Client: The target is an FMN-binding protein, with this sequence: MLFAFCTNSYAQQFYTIEEAQKAVFHEADRFKLHPIVLTNDQTSKIKKSSSTGTPIPDKRIWQVIKADKLIGWFVVDEVYGKHEFITYAVGINLDGTVRMIDIMDYRETYGYQVREESWRQQFIGKNVSASLKLDNGIDNISGATLSCKHLADGVKRVLTLYDTALKNIN

The starting minibinder is: QRSLEGMSPYELRRERFRQNRETYLEYLRRRGLSDDDFDEDAFFDLFGIDPDEELRREFREFLRDL

Folding the sequences together gives this model.
Amino acid sequence: MLFAFCTNSYAQQFYTIEEAQKAVFHEADRFKLHPIVLTNDQTSKIKKSSSTGTPIPDKRIWQVIKADKLIGWFVVDEVYGKHEFITYAVGINLDGTVRMIDIMDYRETYGYQVREESWRQQFIGKNVSASLKLDNGIDNISGATLSCKHLADGVKRVLTLYDTALKNIN
Amino acid sequence: QRSLEGMSPYELRRERFRQNRETYLEYLRRRGLSDDDFDEDAFFDLFGIDPDEELRREFREFLRDL
């Protein structure tokens, strides 16, 4: 029992917001919190973007600044796995492509491979038009289908937020 | 042991609905949303369930009985 529990690697948080920001945008000088109030049309687009579609809460979006210029966006979101909530981050380049995702908090017994670069790199370069579905662009992990599906849905949701509400801010 | 063995399939489904509803409401709260944002399709999808019409009917009855 106790030896199995030595999977304290299930411990709650792996990254603070600041640590994830620097991991994804190492060259940034600062991250500026971007307040957002979505219109009904924007909210509807985000809700329709995935099967679990819910708006992204306020205070979860940062402008990424280098040399006083916007170079990208950083968004923190949560999804539900099979039994636990998963906190993740999405870095978005100015052109609306995924720069990288990072898993900040993962507490599920299975599917820890979503934290590995080999799985996360599948998202790099995808945009709002890309297929971000299991079977259609994102590999599943045996025993962790819900976690993978919901993470992919979440990234689609974040890219839809970018497309409808962020891309023209420059 | 005894309480689980004493539940009918109907009672077990309703207990699962209750637990899953609590989890979905917590998901909504974490996102700054309320009970008014409850969406049946999103609920079933959160738990990987593809419900037939009978299961949807049982769930709606469960909700009415709350």

Consultant: Every structure and binding outcome we discuss is a computed prediction, not a measurement.

Client: Is the binder's D45V mutant stronger or weaker than the starting design, our reference?

Consultant: Neither, it is predicted to be about on par. In binder helix 2, D45 forms a salt bridge with target K149 and a hydrogen bond to S51. Valine loses both but keeps a backbone hydrogen bond with target H150. Removing a negative charge near target D153 may offset the loss.

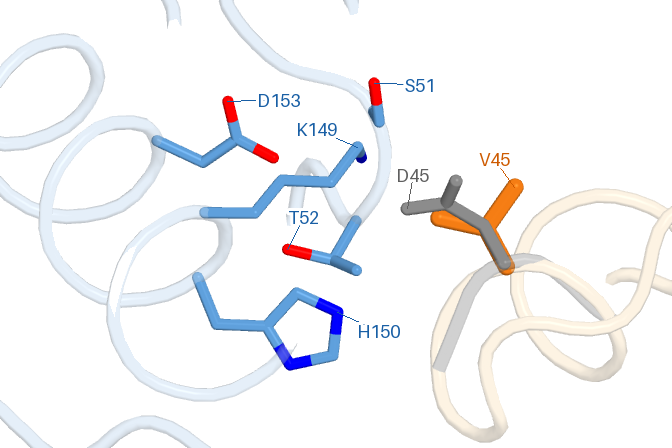
D45V near target S51, T52, K149, H150 and D153, with the old side chain gray, the new one orange and target residues blue. Each close-up shows one of several predicted models, with close polar atoms joined by dashes; the text follows the consensus of the predictions, so the two can differ.

Client: Does L46M retain, exceed or fall short of the reference's binding?

Consultant: It is predicted to exceed it, and becomes the reference. Both side chains rest against target Y80 from helix 2, and flexible methionine may fit the ring better. Elsewhere, binder Y27 gains a hydrogen bond to target R157 and binder R30 packs against target E78, while binder L33 leaves target P55.

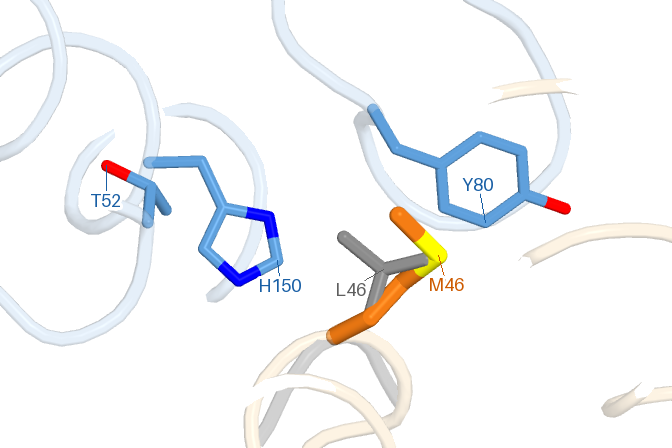
L46M with target T52, Y80 and H150.

Client: Does L33Q leave binding unchanged?

Consultant: Yes, predicted binding is essentially unchanged, so the edit is not kept. This binder loop position touches target T54 with either side chain, suggesting that the contact does not require a hydrophobic residue.

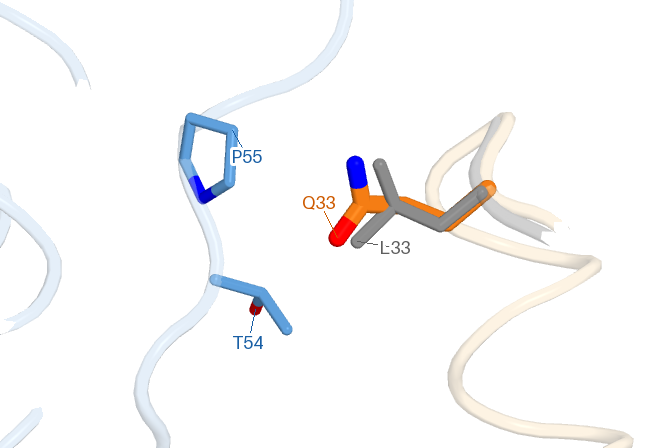
L33Q beside target T54 and P55.

Client: What should F43Y do to complex formation?

Consultant: It is predicted to leave it unaffected. Neither ring makes a lasting target contact from this helix 2 position, so the added hydroxyl presumably has nothing to engage. F43 stays.

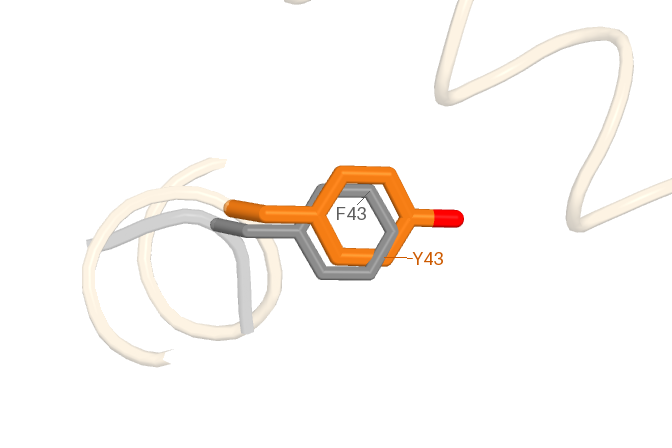
F43Y, with no target residue near enough to draw.

Client: Is a mutant combining E26V, Y27H and D45S stronger or weaker?

Consultant: Much weaker in the prediction, with no reliable bound arrangement. In the reference, E26 and Y27 of binder helix 1 both lie against target F85, and Y27 hydrogen-bonds to target T52, T54 and R157. Histidine may be too short for those bonds, but the three edits cannot be separated here.

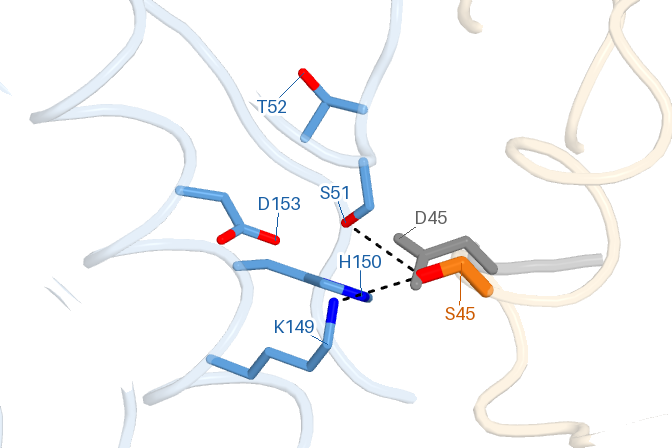
The D45S edit among target S51, T52, K149, H150 and D153.

Client: Do R30K, R31N and L33W together retain, exceed or fall short of the reference's binding?

Consultant: They are predicted to fall short. Binder K30 keeps the salt bridge to target E78, and W33 spreads over target K47 and G53 through I56. However, binder N31 lacks arginine's salt bridge to target D77, and Y27 loses its bonds to target T54 and R157. The tryptophan's broader contact apparently does not make up for the other changes.

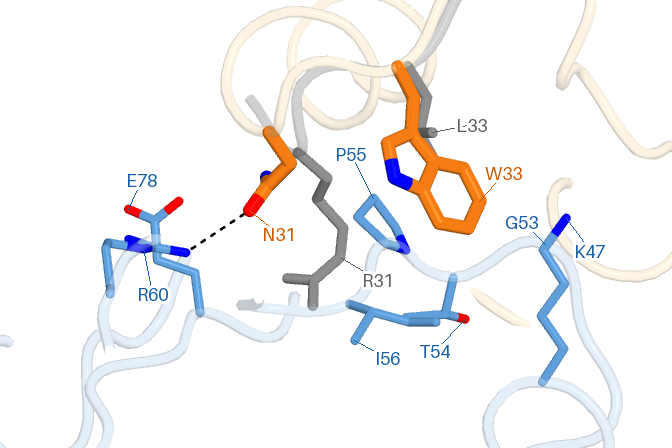
R31N and L33W with target K47, G53, T54, P55, I56, R60 and E78.

Client: Do R31M, L33Q and D35A leave binding unchanged?

Consultant: No, predicted binding goes up, and all three join L46M in the reference. Binder M31 trades arginine's hydrogen bonds and salt bridge for packing against target T54, I56 and P57, and removes a positive charge near target R157. Binder Q33 meets target P55, while position 35 stays off the interface.

Binder Y27 also exchanges its bond to target T54 for one to the E78 backbone, and settles against E78 and V79. Methionine plausibly suits its largely nonpolar patch, though this mutant does not isolate it.

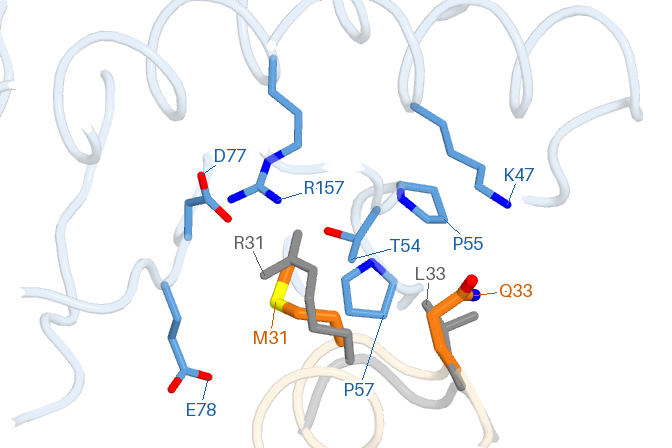
R31M and L33Q with target K47, T54, P55, P57, D77, E78 and R157.

Client: How is Y27N expected to affect complex formation?

Consultant: It is predicted to disfavor it strongly, leaving no convincing placement on the target. Binder Y27 contacts target T54, E78, V79 and F85 while hydrogen-bonding to R157 and the E78 backbone. Asparagine is polar too, but probably lacks the reach and ring surface to fill that site.

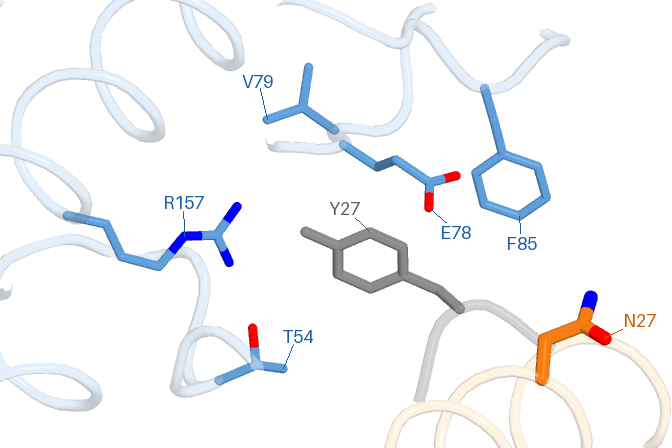
Y27N laid onto the reference pose, with target T54, E78, V79, F85 and R157.

Client: Does Q33L make a stronger or weaker binder?

Consultant: A weaker one, by prediction. Leucine touches target T54 as well as P55, so the contacts do not explain the drop. The two residues are level in the earlier background with binder R31 and D35, which suggests that the preference for glutamine depends on its neighbors.

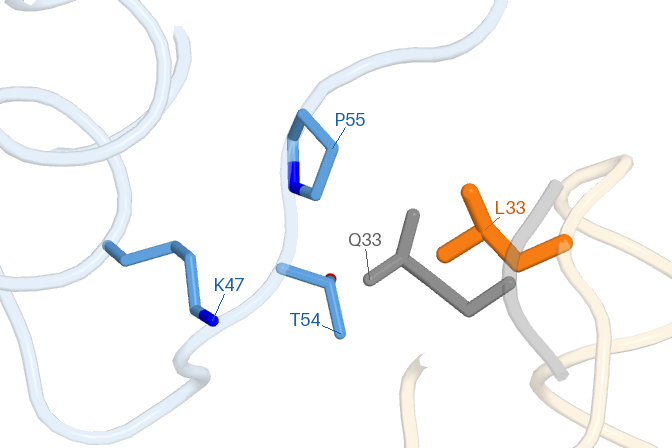
Q33L near target K47, T54 and P55.

Client: Does the E26Y, Y27F, Q33N mutant match, exceed or fall short of the reference?

Consultant: Its computed binding falls far short. Binder Y26 still meets target F85, but N33 only grazes target P55. Binder F27 keeps some ring packing and, lacking the hydroxyl, makes neither hydrogen bond to target E78 or R157. That loss is a plausible cause, although the other edits may contribute.

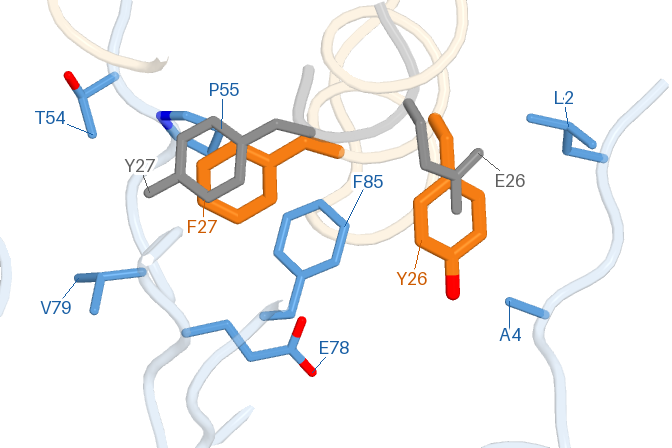
Y27F and E26Y with target L2, A4, T54, P55, E78, V79 and F85.

Client: Does D45S alone leave binding unchanged?

Consultant: Yes, modelled binding is about the same, and D45 stays. Serine hydrogen-bonds to target S51 and K149 and preserves the backbone bond with H150, so the charge seems dispensable. This points to E26V or Y27H as the trouble in the earlier combination, albeit in a different background.

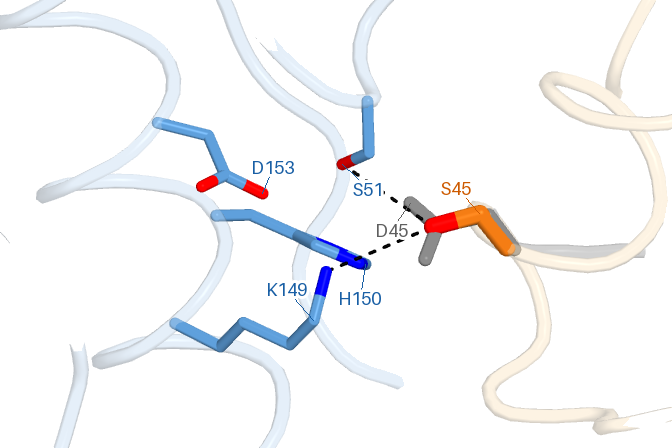
D45S beside target S51, K149, H150 and D153.

Client: What is the outlook for complex formation with Y27H, M31W and G48L?

Consultant: It is predicted to be strongly disfavored, and no dependable pose emerges. The edits replace the well-connected tyrosine, put a bulky ring where methionine fits against target T54, I56 and P57, and enlarge a loop glycine that skims target L146. Lost bonds and crowding could both matter.

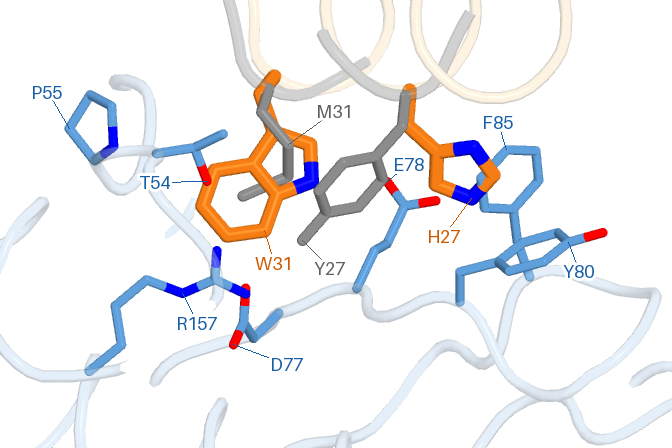
M31W and Y27H laid onto the reference pose, with target T54, P55, D77, E78, Y80, F85 and R157.

Client: Is the D41N, D45N, E58K mutant stronger or weaker?

Consultant: Neither, it is predicted to be level, and the reference stands. Binder positions 41 in helix 2 and 58 in helix 3 have no persistent target contact. Binder N45 gives up the salt bridge with target K149, but still touches S51 and keeps the backbone bond with H150. Again the acid appears optional.

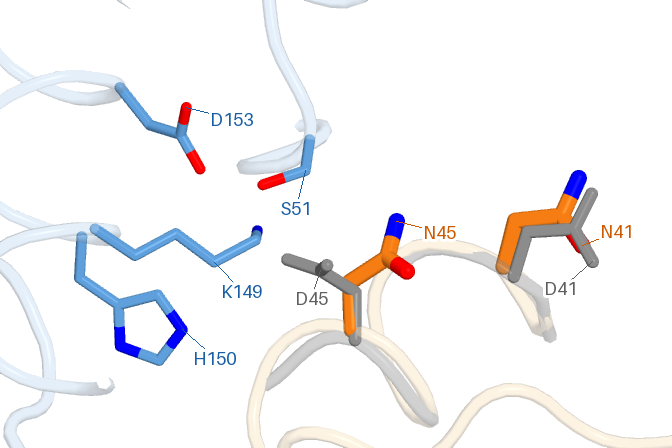
D45N and D41N with target S51, K149, H150 and D153.

Client: Does L28Y retain, exceed or fall short of the reference's binding?

Consultant: It is predicted to fall far short. L28 in binder helix 1 only brushes target T54, yet with tyrosine the binder shifts, and the ring finds no steady partner. Binder Y27 loses its bond to target R157, M31 leaves target T54, and D45 loses its bond to target S51. The original arrangement may lack room for the ring.

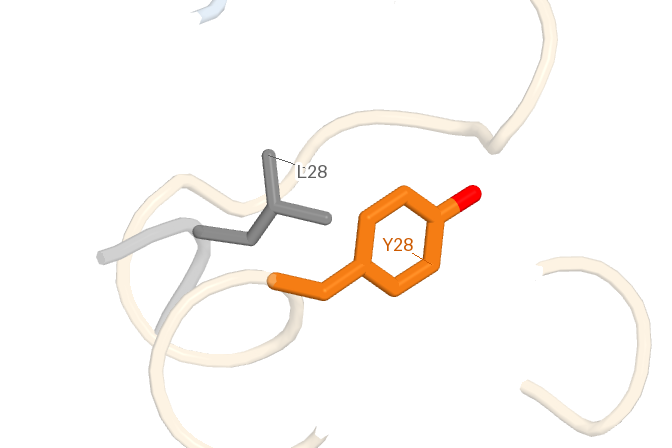
L28Y with the old binder laid onto the new pose and no target residue near enough to draw.

Client: Does Q33W leave binding unchanged?

Consultant: No, predicted binding drops sharply, with no well-defined complex. Tryptophan may be too bulky where glutamine rests on target P55. It does find a place in the earlier mutant with binder K30 and N31, so any crowding probably depends on the surrounding residues.

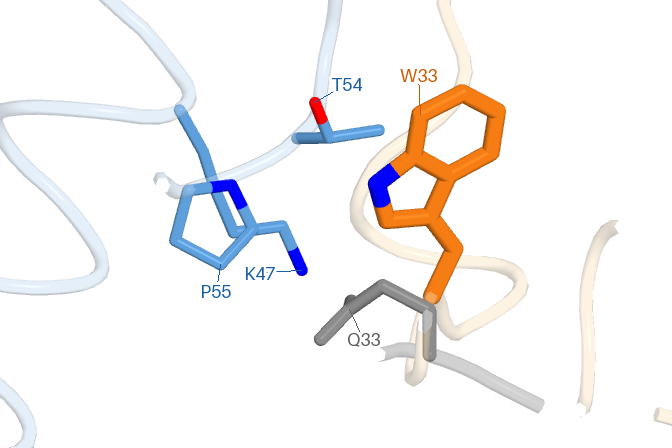
Q33W laid onto the reference pose, near target K47, T54 and P55.

Client: How should G32Q, D45L and F47A affect complex formation?

Consultant: They are predicted to disfavor it heavily, leaving the binder's position uncertain. Alanine removes the helix 2 ring that lies against target Y80, leucine removes the polar side chain facing target S51 and K149, and glutamine may strain the binder loop near target P57. Since position 45 tolerates other edits, the remaining two are likelier causes.

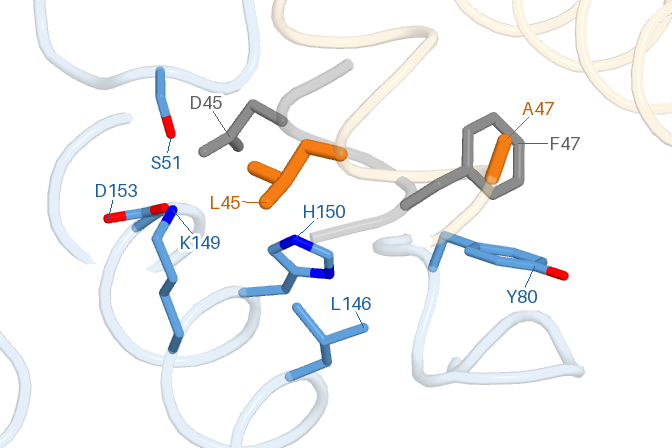
D45L and F47A laid onto the reference pose, with target S51, Y80, L146, K149, H150 and D153.

Client: Is the Y27T, L28N, R30I mutant stronger or weaker?

Consultant: Far weaker, as modelled, with no trustworthy pose. Besides the tyrosine, it loses binder R30, which pairs with target E78 and lies against F85. Threonine, asparagine and isoleucine also favor helices less than leucine or arginine, so helix 1 itself might suffer. No single edit can be blamed.

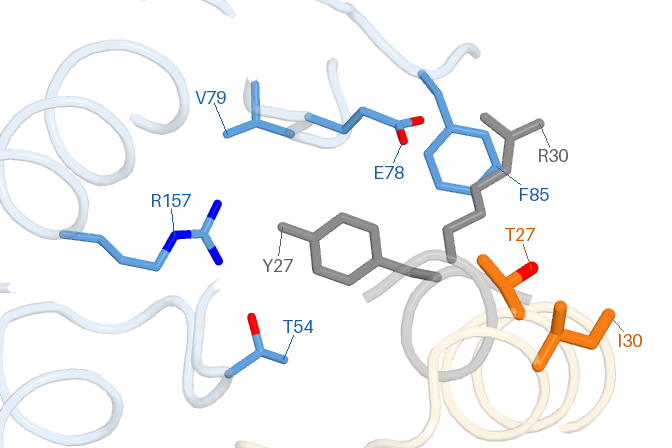
Y27T and R30I laid onto the reference pose, with target T54, E78, V79, F85 and R157.

Client: Do E26V, Y27F and G48L retain, exceed or fall short of the reference's binding?

Consultant: They fall far short in the prediction, which settles on no clear complex. The edits shorten a side chain touching target F85, remove the tyrosine hydroxyl and add bulk near target L146. This fits a role for the hydroxyl without proving one.

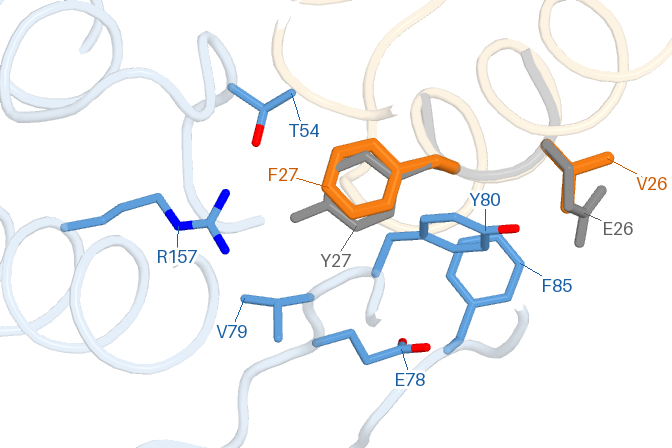
Y27F and E26V laid onto the reference pose, with target T54, E78, V79, Y80, F85 and R157.

Client: Do R30K, F47Y and G48W leave binding unchanged?

Consultant: No, expected binding goes down steeply, and the binder cannot be placed reliably. Lysine preserves the charge facing target E78, but tyrosine adds a hydroxyl near target Y80, and tryptophan replaces the glycine beside target L146. Crowding or loop strain is plausible, though the cause is unresolved.

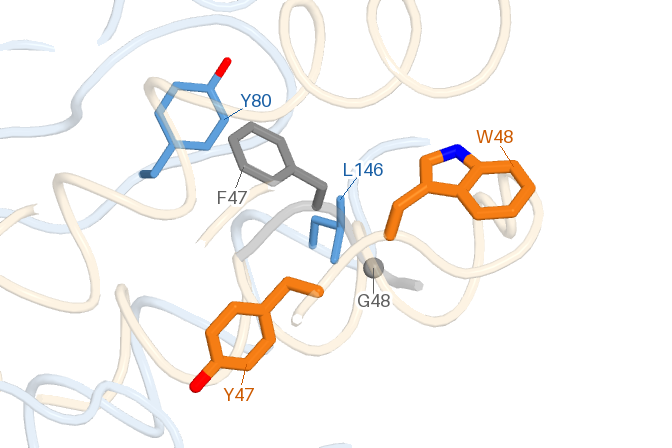
F47Y and G48W laid onto the reference pose, with target Y80 and L146.

Client: Which design comes out best overall?

Consultant: The one carrying R31M, L33Q, D35A and L46M, which has a confidently modelled interface and is predicted to bind far better than the start: QRSLEGMSPYELRRERFRQNRETYLEYLRRMGQSADDFDEDAFFDMFGIDPDEELRREFREFLRDL

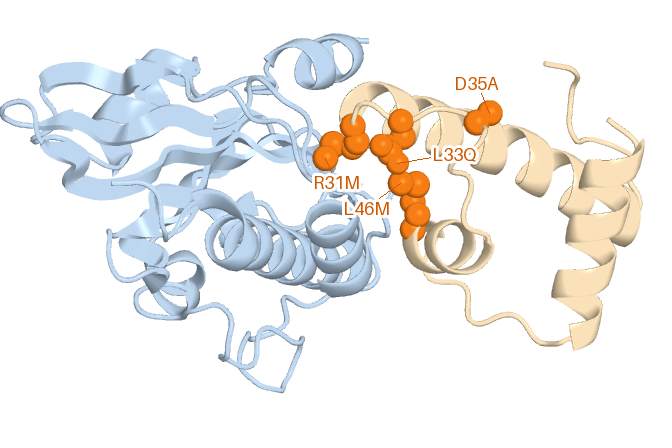
The final complex, with the target pale blue, the binder pale orange and side chains that differ from the start as orange spheres.

Client: What does this target want from a binder?

Consultant: In binder helix 1, the predictions favor tyrosine at 27, packed among target T54, E78, V79 and F85 and hydrogen-bonded to R157 and the E78 backbone. Around it, the best design has R30 paired with target E78, E26 against target F85, and nonpolar M31 on target T54, I56 and P57. In that setting, glutamine is preferred at binder position 33, beside target P55.

Target Y80 is met by binder T23, M46 and F47, with methionine favored over leucine at 46. Binder position 45 is permissive: aspartate, valine, serine and asparagine all keep the backbone bond with target H150.

The predictions argue against shrinking binder Y27 or placing large rings at 28 or 33. More tentatively, since the evidence comes from combined edits, they favor keeping the binder's Y27 hydroxyl, F47, and the loop glycines at 32 and 48.